# Recognition of a DUF2624 domain-containing protein by an antibody Fv

The target, from a Cerasibacillus DUF2624 domain-containing protein: MSEFLMELIKRRIKLITTEEILSYSKQYGFSISRPEAVAIMNYLKTTPIEALQSKKSLISNLEKLTTVATAKKAEKLLNQLIKTYGLDYLFKD

The starting Fv: VH: EVQLVQSGPELKKPGASVKVSCKASGYNIGAFPINWVRQAPGQGLEWMGWILPWVDYPTYADDFKGRFVFSLDTSVSTAYLQISSLKAEDTAVYYCERKGRHSNWGQGTLVTVSS VL: DIQVTQSPSSLSASVGDRVTITCITSTDSNGDRNWYQQKPGKVPKLLISGAYDLQPGVPSRFSGSGSGTDFTLTISSLQPEDVATYYCLQLYKGLLTFGQGTKVEIK

Backbone model:
């Protein structure tokens, strides 16, 4: 199951657009700029899925691409989503 | 304001199929999972499963693997539950729910299966 | 096989009474633990998420406690508008399971 879901996630990431990132960020309560959304899109598309399964790596890179404040808020949200939807099995750490 | 509006009641015969719609407004339906919950008359709530909109991926509880199909059409902001080969025991109210920081429920759709 | 058992299945109490509903699960989960209220003829409503977090607009007489396989909904002073069936919900490995429900009535 998780391998099949991971393959679907991988395919979805390859198709993600800047507009989708901006839309999702607003839905989750973030205020990010278009240049930040472009940078996040490029990071997602160029990073192997195995590296994206590291919460620490995701948050560290988000900090570099945006701000410390955005990264802290994102870490809190990520942990809430993992708990709410039972997604801990998708992450290595 | 987030709203989930479901299609109206259905009366079906055994062996028929039904498709319940759940139209979302006030948020992007592609941002949060949609749960499907069944409640037979006089009975408790049963979780049927959910659909992850990010990857269009349904998960079904064991009792709902087979005849039950979840789908999502983000272009019309609508989630669907399709039940095939209807049985009398499928008579129930079917709810959609957006699961997230908040919980929003559709009004329920009564499906009655009677010979 | 994941099982979630509520206790009691029904209760009758007086206005002002303290009411406790317990949910016992067959598995220990670090996932979400929720309580729902369903008044007669109405759709269900989330009261508490994460075992403890009271939802906006829910009266403060409602509270949640517990961890592991045992969690509890408490109504500190039962009111007439609290007549409903209450359901707990456990998330375990991507699956959600409702308890069978507890029907609360006024004497």
């Amino acid at each position: 199951m998780s391998e099949f879901l991971m393959e679907l996630i991988k395919r979805r990431i390859k198709l993600i657009t800047t507009e989708e990132i901006l839309s999702y960020s607003k839905q989750y309560g973030f205020s990010i700029s278009r240049p930040e959304a472009v940078a996040i899109m490029n990071y997602l598309k160029t990073t192997p899925i195995e590296a994206l399964q590291s919460k620490k790596s995701l948050i560290s890179n988000l900090e570099k691409l945006t701000t410390v404040a955005t990264a802290k808020k994102a870490e809190k949200l990520l942990n809430q989503l993992i708990k709410t939807y039972g997604l801990d099995y998708l992450f290595k750490d | 304001e987030v709203q989930l509006v479901q299609s109206g009641p259905e009366l079906k015969k055994p062996g028929a199929s039904v498709k319940v719609s759940c139209k979302a407004s006030g948020y992007n339906i592609g941002a949060f999972p949609i749960n499907w919950v069944r409640q037979a008359p006089g009975q408790g709530l049963e979780w049927m499963g959910w659909i992850l909109p990010w990857v269009d991926y349904p998960t079904y509880a064991d009792d709902f693997k087979g005849r039950f199909v979840f789908s999502l059409d983000t272009s019309v902001s609508t989630a669907y539950l399709q039940i095939s080969s209807l049985k009398a025991e499928d008579t129930a109210v079917y709810y959609c729910e957006r699961k997230g920081r908040h919980s929003n429920w559709g009004q329920g759709t009564l499906v009655t299966v009677s010979s | 096989d994941i099982q979630v058992t509520q206790s009691p299945s029904s209760l009758s109490a007086s206005v002002g009474d303290r009411v406790t509903i317990t949910c016992i699960t067959s598995t220990d989960s670090n996932g979400d633990r929720n309580w729902y209220q369903q008044k007669p003829g109405k759709v269900p409503k989330l009261l508490i998420s994460g075992a403890y977090d009271l939802q906006p607009g829910v009266p403060s007489r409602f509270s949640g406690s517990g961890s592991g396989t045992d969690f509890t909904l408490t109504i500190s002073s039962l009111q007439p508008e609290d007549v409903a069936t209450y359901y707990c919900l456990q998330l375990y490995k991507g699956l959600l399971t409702f308890g069978q429900g507890t029907k609360v009535e006024i004497k």

The site is mostly helical. It includes a hydrophobic stretch at target F4, L5, L8 and I9, a polar and aromatic face at Y24, Q27 and Y28, and a region around K83, T84 and Y85. Heavy-chain loops reach all three, while the light chain meets the last.

Numbering is sequential along each chain. All structures and outcomes here are computed predictions, not laboratory measurements.

## Round 1: heavy-chain V55I and G100L

This pair is probably a wash for binding. Heavy-chain I55 keeps target I9 and trades L8 for L5 and R12, while heavy-chain L100 reaches target Q80 and L81. These gains may be offset by heavy-chain W54 losing target Y28 and Y85. The starting design stays.

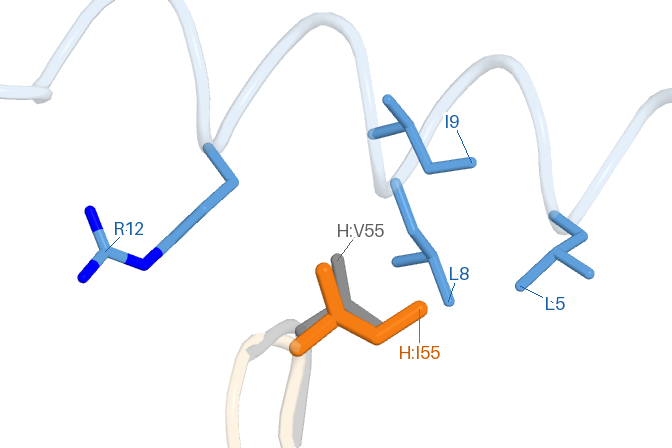
Heavy-chain V55I, with the old side chain gray, the new one orange, and target L5, L8, I9 and R12 blue. In every panel, a dashed line is a polar contact in that particular model; a bond that most other predictions lack is treated as absent in the text.

## Round 2: heavy-chain A31P

In the prediction, A31P seems to hurt binding. The CDR-H1 alanine rests against target Y24 and Q27 and makes a backbone hydrogen bond to Y28. The variant cannot be placed reliably, so contacts offer no explanation, and it is set aside.

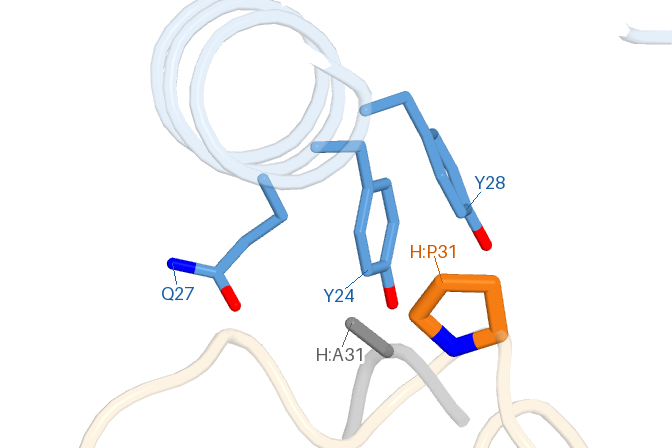
Heavy-chain A31P laid onto the earlier pose, beside target Y24, Q27 and Y28.

## Round 3: heavy-chain A31P and K99M, light-chain L91I and L96F

The Fv carrying these mutations is predicted to outperform the starting design, and all four are kept. In a shifted pose, heavy-chain P31 lies against target Y24 and Y28, and light-chain F96 gains target Y85. Heavy-chain M99 only grazes that tyrosine, which the lysine held, and light-chain I91 retains only target T84. Since proline alone is unfavorable, its effect apparently depends on its companions.

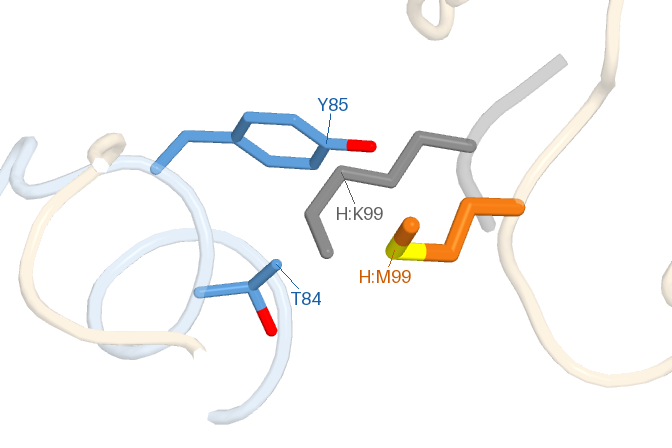
Heavy-chain K99M beside target T84 and Y85.

## Round 4: heavy-chain Y27Q, W54F and V55F, light-chain I91L

Modelling gives greatly impaired binding, and the set is dropped. Beforehand, heavy-chain W54 hydrogen-bonds to target E20 and Y24, and heavy-chain V55 fits against target L8, I9 and R12. Phenylalanine lacks the indole's donor and is bulkier than valine, but without a dependable pose the cause remains open.

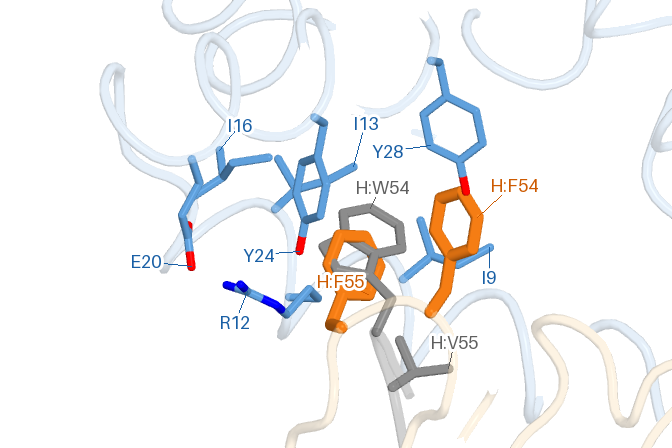
Heavy-chain W54F and V55F among target I9, R12, I13, E20 and Y24.

## Round 5: heavy-chain F32E

F32E is a probable improvement in binding and is carried forward. The phenylalanine packs against target Y28, L77 and L81, whereas glutamate hydrogen-bonds to Y28. An acceptor for the tyrosine hydroxyl may suit this spot better than a nonpolar ring. Elsewhere, heavy-chain R98 gives up its bond to target Y28, and light-chain K93 gains a backbone bond with target G86.

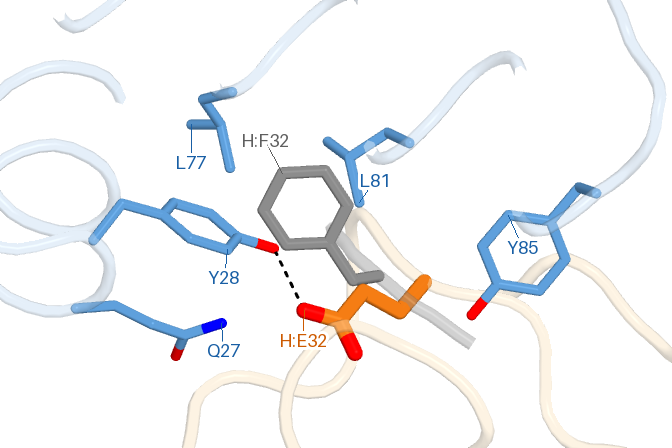
Heavy-chain F32E with target Q27, Y28, L77, L81 and Y85.

## Round 6: heavy-chain Y27L and R101M

Together, these seem not to matter for computed binding, and neither is kept. Where arginine only brushes target Q80, methionine lies against Y28, L77 and Q80. The leucine, however, largely loses the tyrosine's contact with target Q27, so a gain and a loss may cancel.

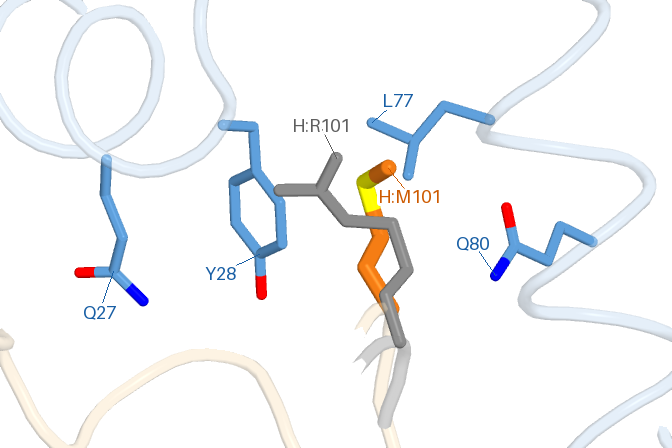
Heavy-chain R101M with target Q27, Y28, L77 and Q80.

## Round 7: heavy-chain P33I, Y57I and R101S, light-chain G50Q

This variant is predicted to fall far below the best design so far. It replaces heavy-chain P33, which rests on target Y85, and heavy-chain Y57, which covers target F4, L5 and L8, along with two residues in marginal contact. No reliable pose emerges to show which change matters.

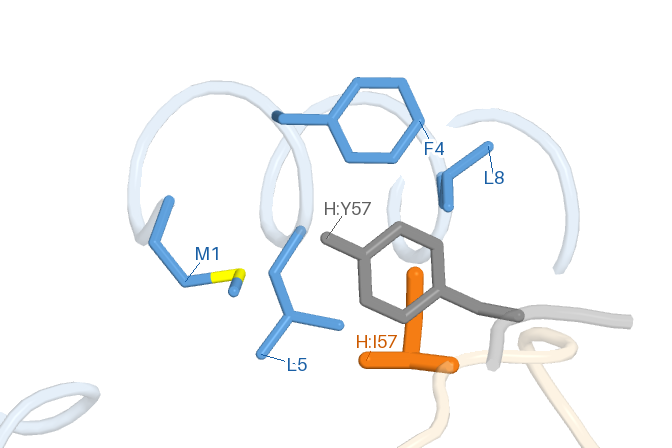
Heavy-chain Y57I beside target M1, F4, L5 and L8.

## Round 8: heavy-chain Y27Q

The prediction for Y27Q is impaired binding. The tyrosine leans on target Q27, which the new glutamine scarcely reaches, and neighboring heavy-chain N28 loses its hydrogen bonds to target S23 and Q27. The ring, which is retained, may help hold CDR-H1 against the helix.

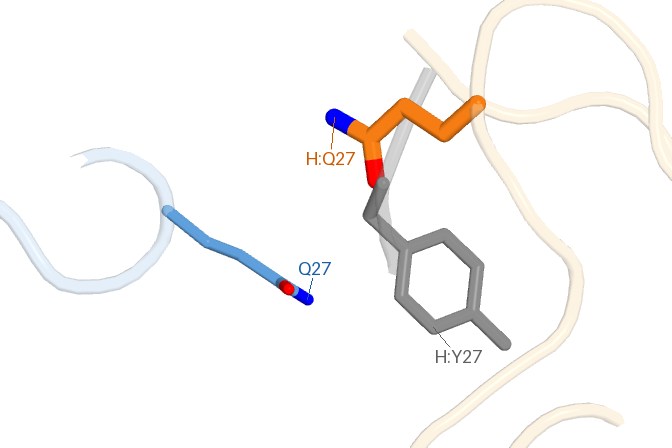
Heavy-chain Y27Q beside target Q27.

## Round 9: heavy-chain N28H, P33F and W54Y, light-chain D32Q

A large impairment of binding is probable, and the set is discarded. The pose moves, and none of the new residues keeps a steady contact. Gone are the hydrogen bonds from heavy-chain N28 to target S23 and Q27, and from heavy-chain W54 to target R12, E20 and Y24. The damage cannot be assigned to one mutation.

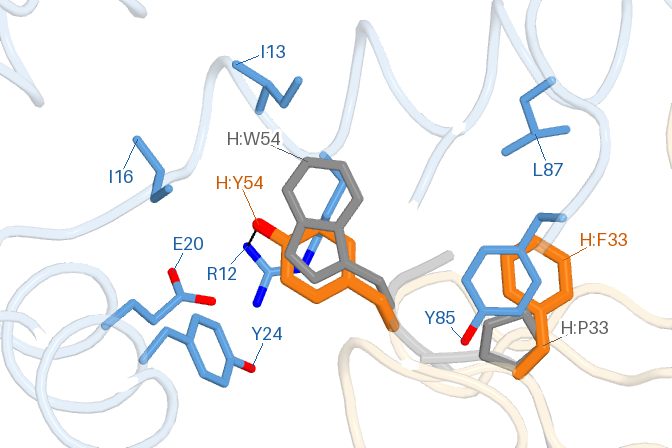
Heavy-chain W54Y and P33F with target R12, E20, Y24 and Y85.

## Round 10: heavy-chain R101V

R101V seems to help modelled binding and is adopted. In place of arginine's glancing contact with target Q80, this CDR-H3 valine nestles against target Y28, L77, Q80 and L81. The largely nonpolar patch plausibly prefers a hydrophobic partner. Methionine reaches it too in round 6, where the accompanying mutation may mask a benefit.

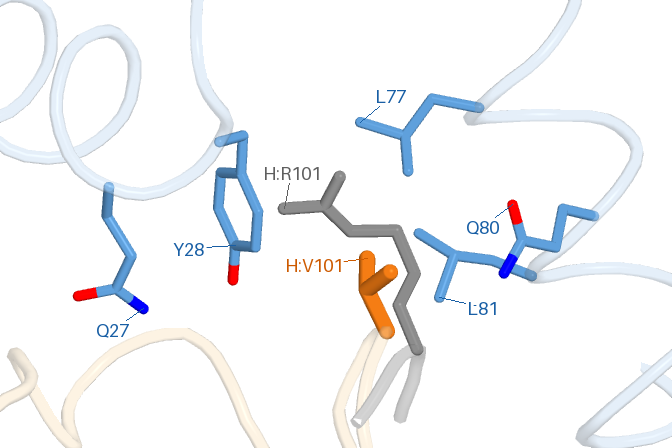
Heavy-chain R101V with target Y28, L77, Q80 and L81.

## Round 11: heavy-chain L52F, light-chain A51T

With this pair, the Fv is expected to outperform the best design so far, and it takes that place. Heavy-chain F52 meets target I9 just as leucine does, while light-chain position 51 has no lasting contact before or after. The contacts do not explain the gain, and neither mutation is tested alone.

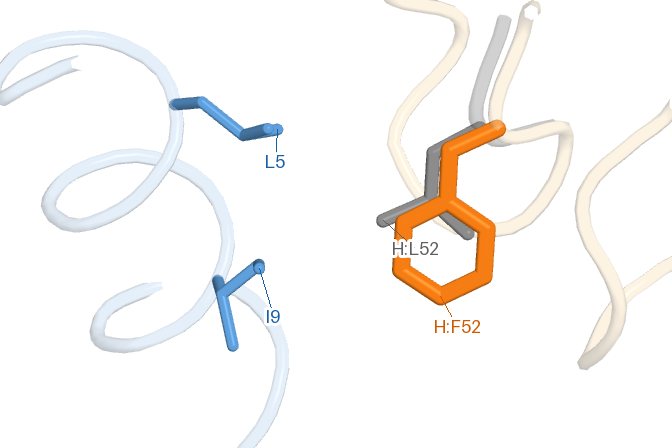
Heavy-chain L52F beside target L5 and I9.

## Round 12: heavy-chain P31L and M99L, light-chain G31N and G94I

The computed result is much weaker binding, and none is kept. Heavy-chain L31 leaves target Y28 for S23 and Q27, while heavy-chain N28 loses its bond to target S23. Heavy-chain L99 keeps a backbone bond to target Y85 but no longer packs against it. A new contact between light-chain I94 and target L87 evidently does not compensate.

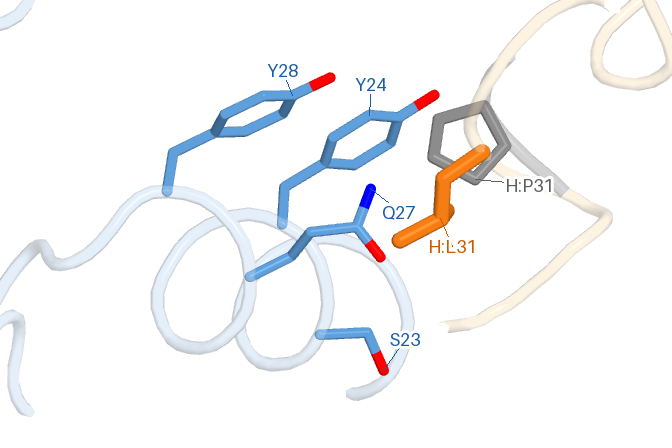
Heavy-chain P31L with target S23, Y24, Q27 and Y28.

## Round 13: heavy-chain Y27H and Y57F

This pair probably impairs binding severely, so both tyrosines stay. Histidine hardly meets target Q27, and heavy-chain N28 loses its backbone bond there, echoing round 8. Heavy-chain F57 keeps target F4 and L8 but exchanges L5 for M1. Either change could contribute.

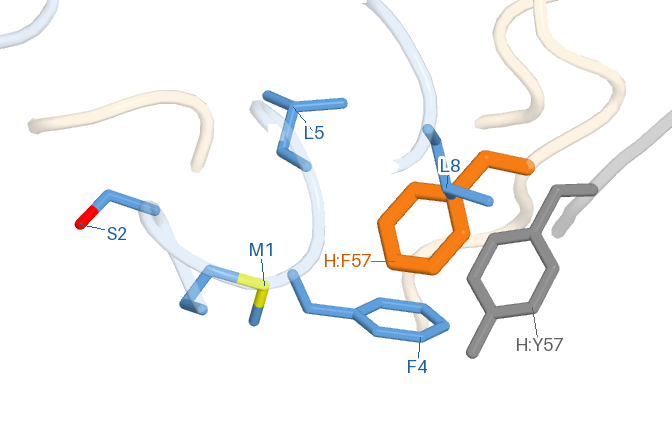
Heavy-chain Y57F with target M1, F4, L5 and L8.

## Round 14: heavy-chain G100H, light-chain D53E

These mutations seem to hurt predicted binding and are left behind. Histidine adds packing against target Y28 and L81, but adjacent heavy-chain M99 loses target T84. Light-chain E53 keeps the aspartate's charge yet loses its salt bridge to target K83, suggesting that this pairing depends on side-chain length.

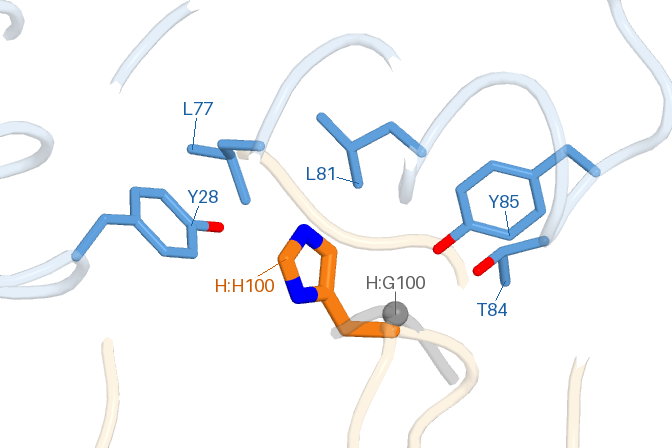
Heavy-chain G100H with target Y28, L81, T84 and Y85.

## Round 15: heavy-chain G100E

The Fv carrying G100E is predicted to underperform the best design so far by a wide margin. Glycine lightly touches target T84 and Y85, and glutamate merely skims Y28, Q80 and L81. A likely cost is bringing a charge into the interface without a partner. Light-chain K93 also loses its backbone bond with target M1.

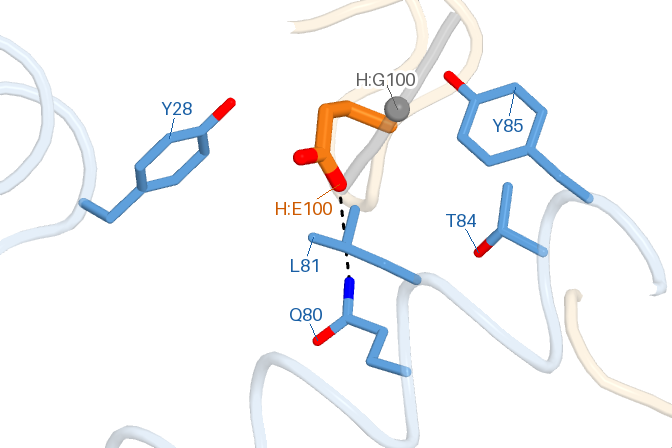
Heavy-chain G100E with target Y28, Q80, L81, T84 and Y85.

## Round 16: heavy-chain P31L

Modelling P31L alone gives greatly impaired binding, so proline stays. As in round 12, leucine exchanges target Y28 for S23 and Q27. Heavy-chain N28 again loses its bond to target S23, and heavy-chain W54 loses its bond to target E20. The longer side chain may disturb the surrounding polar network.

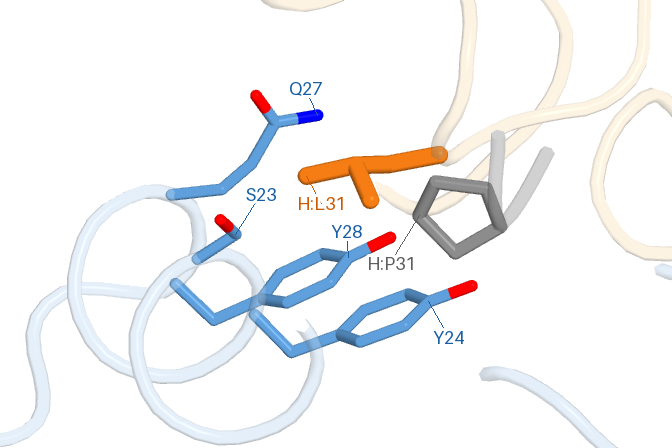
Heavy-chain P31L beside target S23, Y24, Q27 and Y28.

## Round 17: heavy-chain N28T and Y57M

A large loss of binding is probable, and the pair is rejected. Threonine preserves the asparagine's hydrogen bonds, while methionine keeps target L5 and L8 but loses F4. Heavy-chain W50 and F52 also lose target L5 and I9, and the light-chain salt bridge to target K83 breaks. Poorer coverage of the hydrophobic helix may contribute, though neither mutation is isolated.

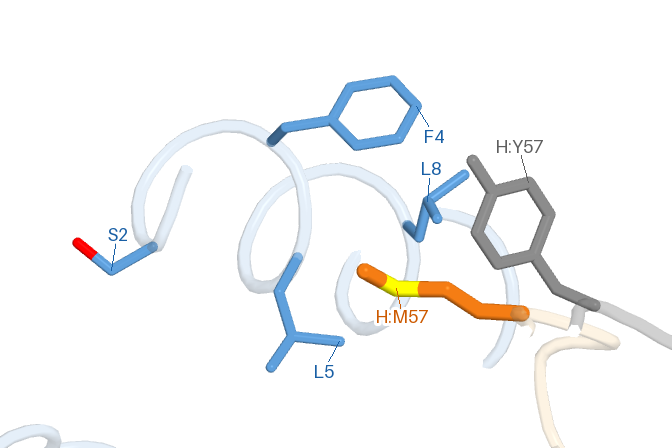
Heavy-chain Y57M with target S2, F4, L5 and L8.

## Round 18: heavy-chain P31V, light-chain D32Q, G50D and G94I

This combination seems to hurt computed binding badly and is not kept. Heavy-chain V31 preserves proline's contacts, and light-chain Q32 and D50 both engage target K83, the latter through a salt bridge. However, light-chain I94 trades a backbone bond with target Y85 for packing against Y89, and heavy-chain Y27 and N28 lose their hold around target S23 and Q27. These losses may outweigh the additions.

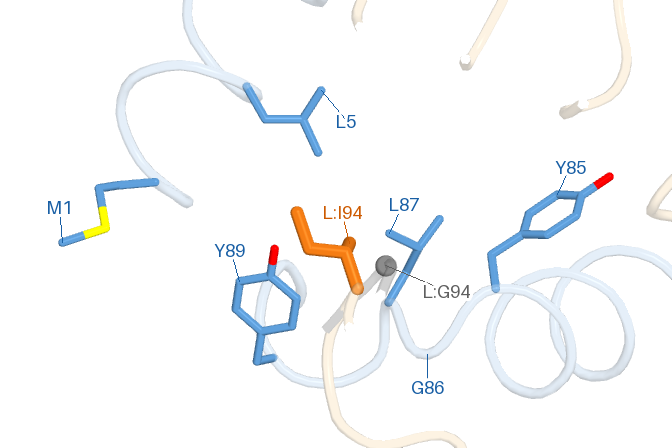
Light-chain G94I with target Y85, G86, L87 and Y89.

## The resulting design

The best design overall comes from round 11: VH: EVQLVQSGPELKKPGASVKVSCKASGYNIGPEPINWVRQAPGQGLEWMGWIFPWVDYPTYADDFKGRFVFSLDTSVSTAYLQISSLKAEDTAVYYCERMGVHSNWGQGTLVTVSS VL: DIQVTQSPSSLSASVGDRVTITCITSTDSNGDRNWYQQKPGKVPKLLISGTYDLQPGVPSRFSGSGSGTDFTLTISSLQPEDVATYYCLQIYKGLFTFGQGTKVEIK

It carries heavy-chain A31P, F32E, L52F, K99M and R101V with light-chain A51T, L91I and L96F. It is predicted to bind far better than the start, through a confidently modelled interface.

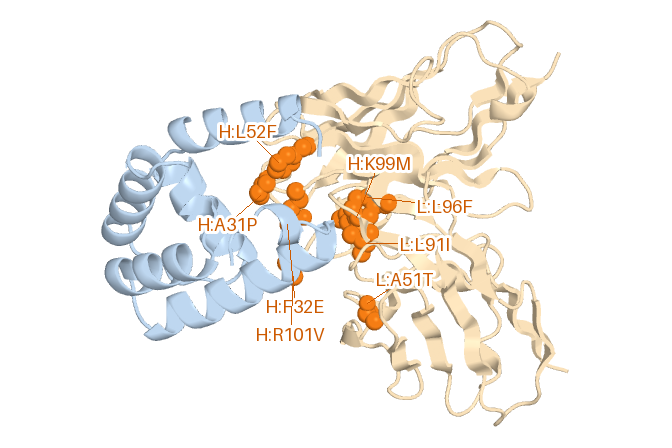
The final complex, with the target pale blue, the binder pale orange and side chains that differ from the start as orange spheres.

## What this target wants from a binder

Along target S23 to Y28, the predictions favor a close-fitting heavy-chain CDR-H1, with tyrosine at 27, hydrogen-bonding asparagine at 28 and an acceptor, glutamate, at 32. Compact proline suits heavy-chain 31 in the company of the other round 3 mutations. A small hydrophobic residue at heavy-chain 101 suits the patch around target L81. Heavy-chain E32 and V101 have the clearest support, each improving predicted binding as a single mutation.

Across target F4 to I13, the favored design presents aromatic and aliphatic side chains at heavy-chain 50, 52, 54, 55 and 57, with W54 also hydrogen-bonding to target E20 and Y24. Target Y85 is enclosed by nonpolar heavy-chain P33 and M99 and light-chain I91 and F96. Light-chain K93 and G94 add backbone bonds, and light-chain D53 pairs with target K83. Support for these positions comes from modelled contacts and, for some, combined mutations.

The predictions argue directly against glutamine at heavy-chain 27, leucine at 31 and glutamate at 100, where no tested variant improves on glycine. They also suggest caution in replacing heavy-chain W54 or Y57, or in adding contacts at the expense of the heavy-chain N28 hydrogen bonds.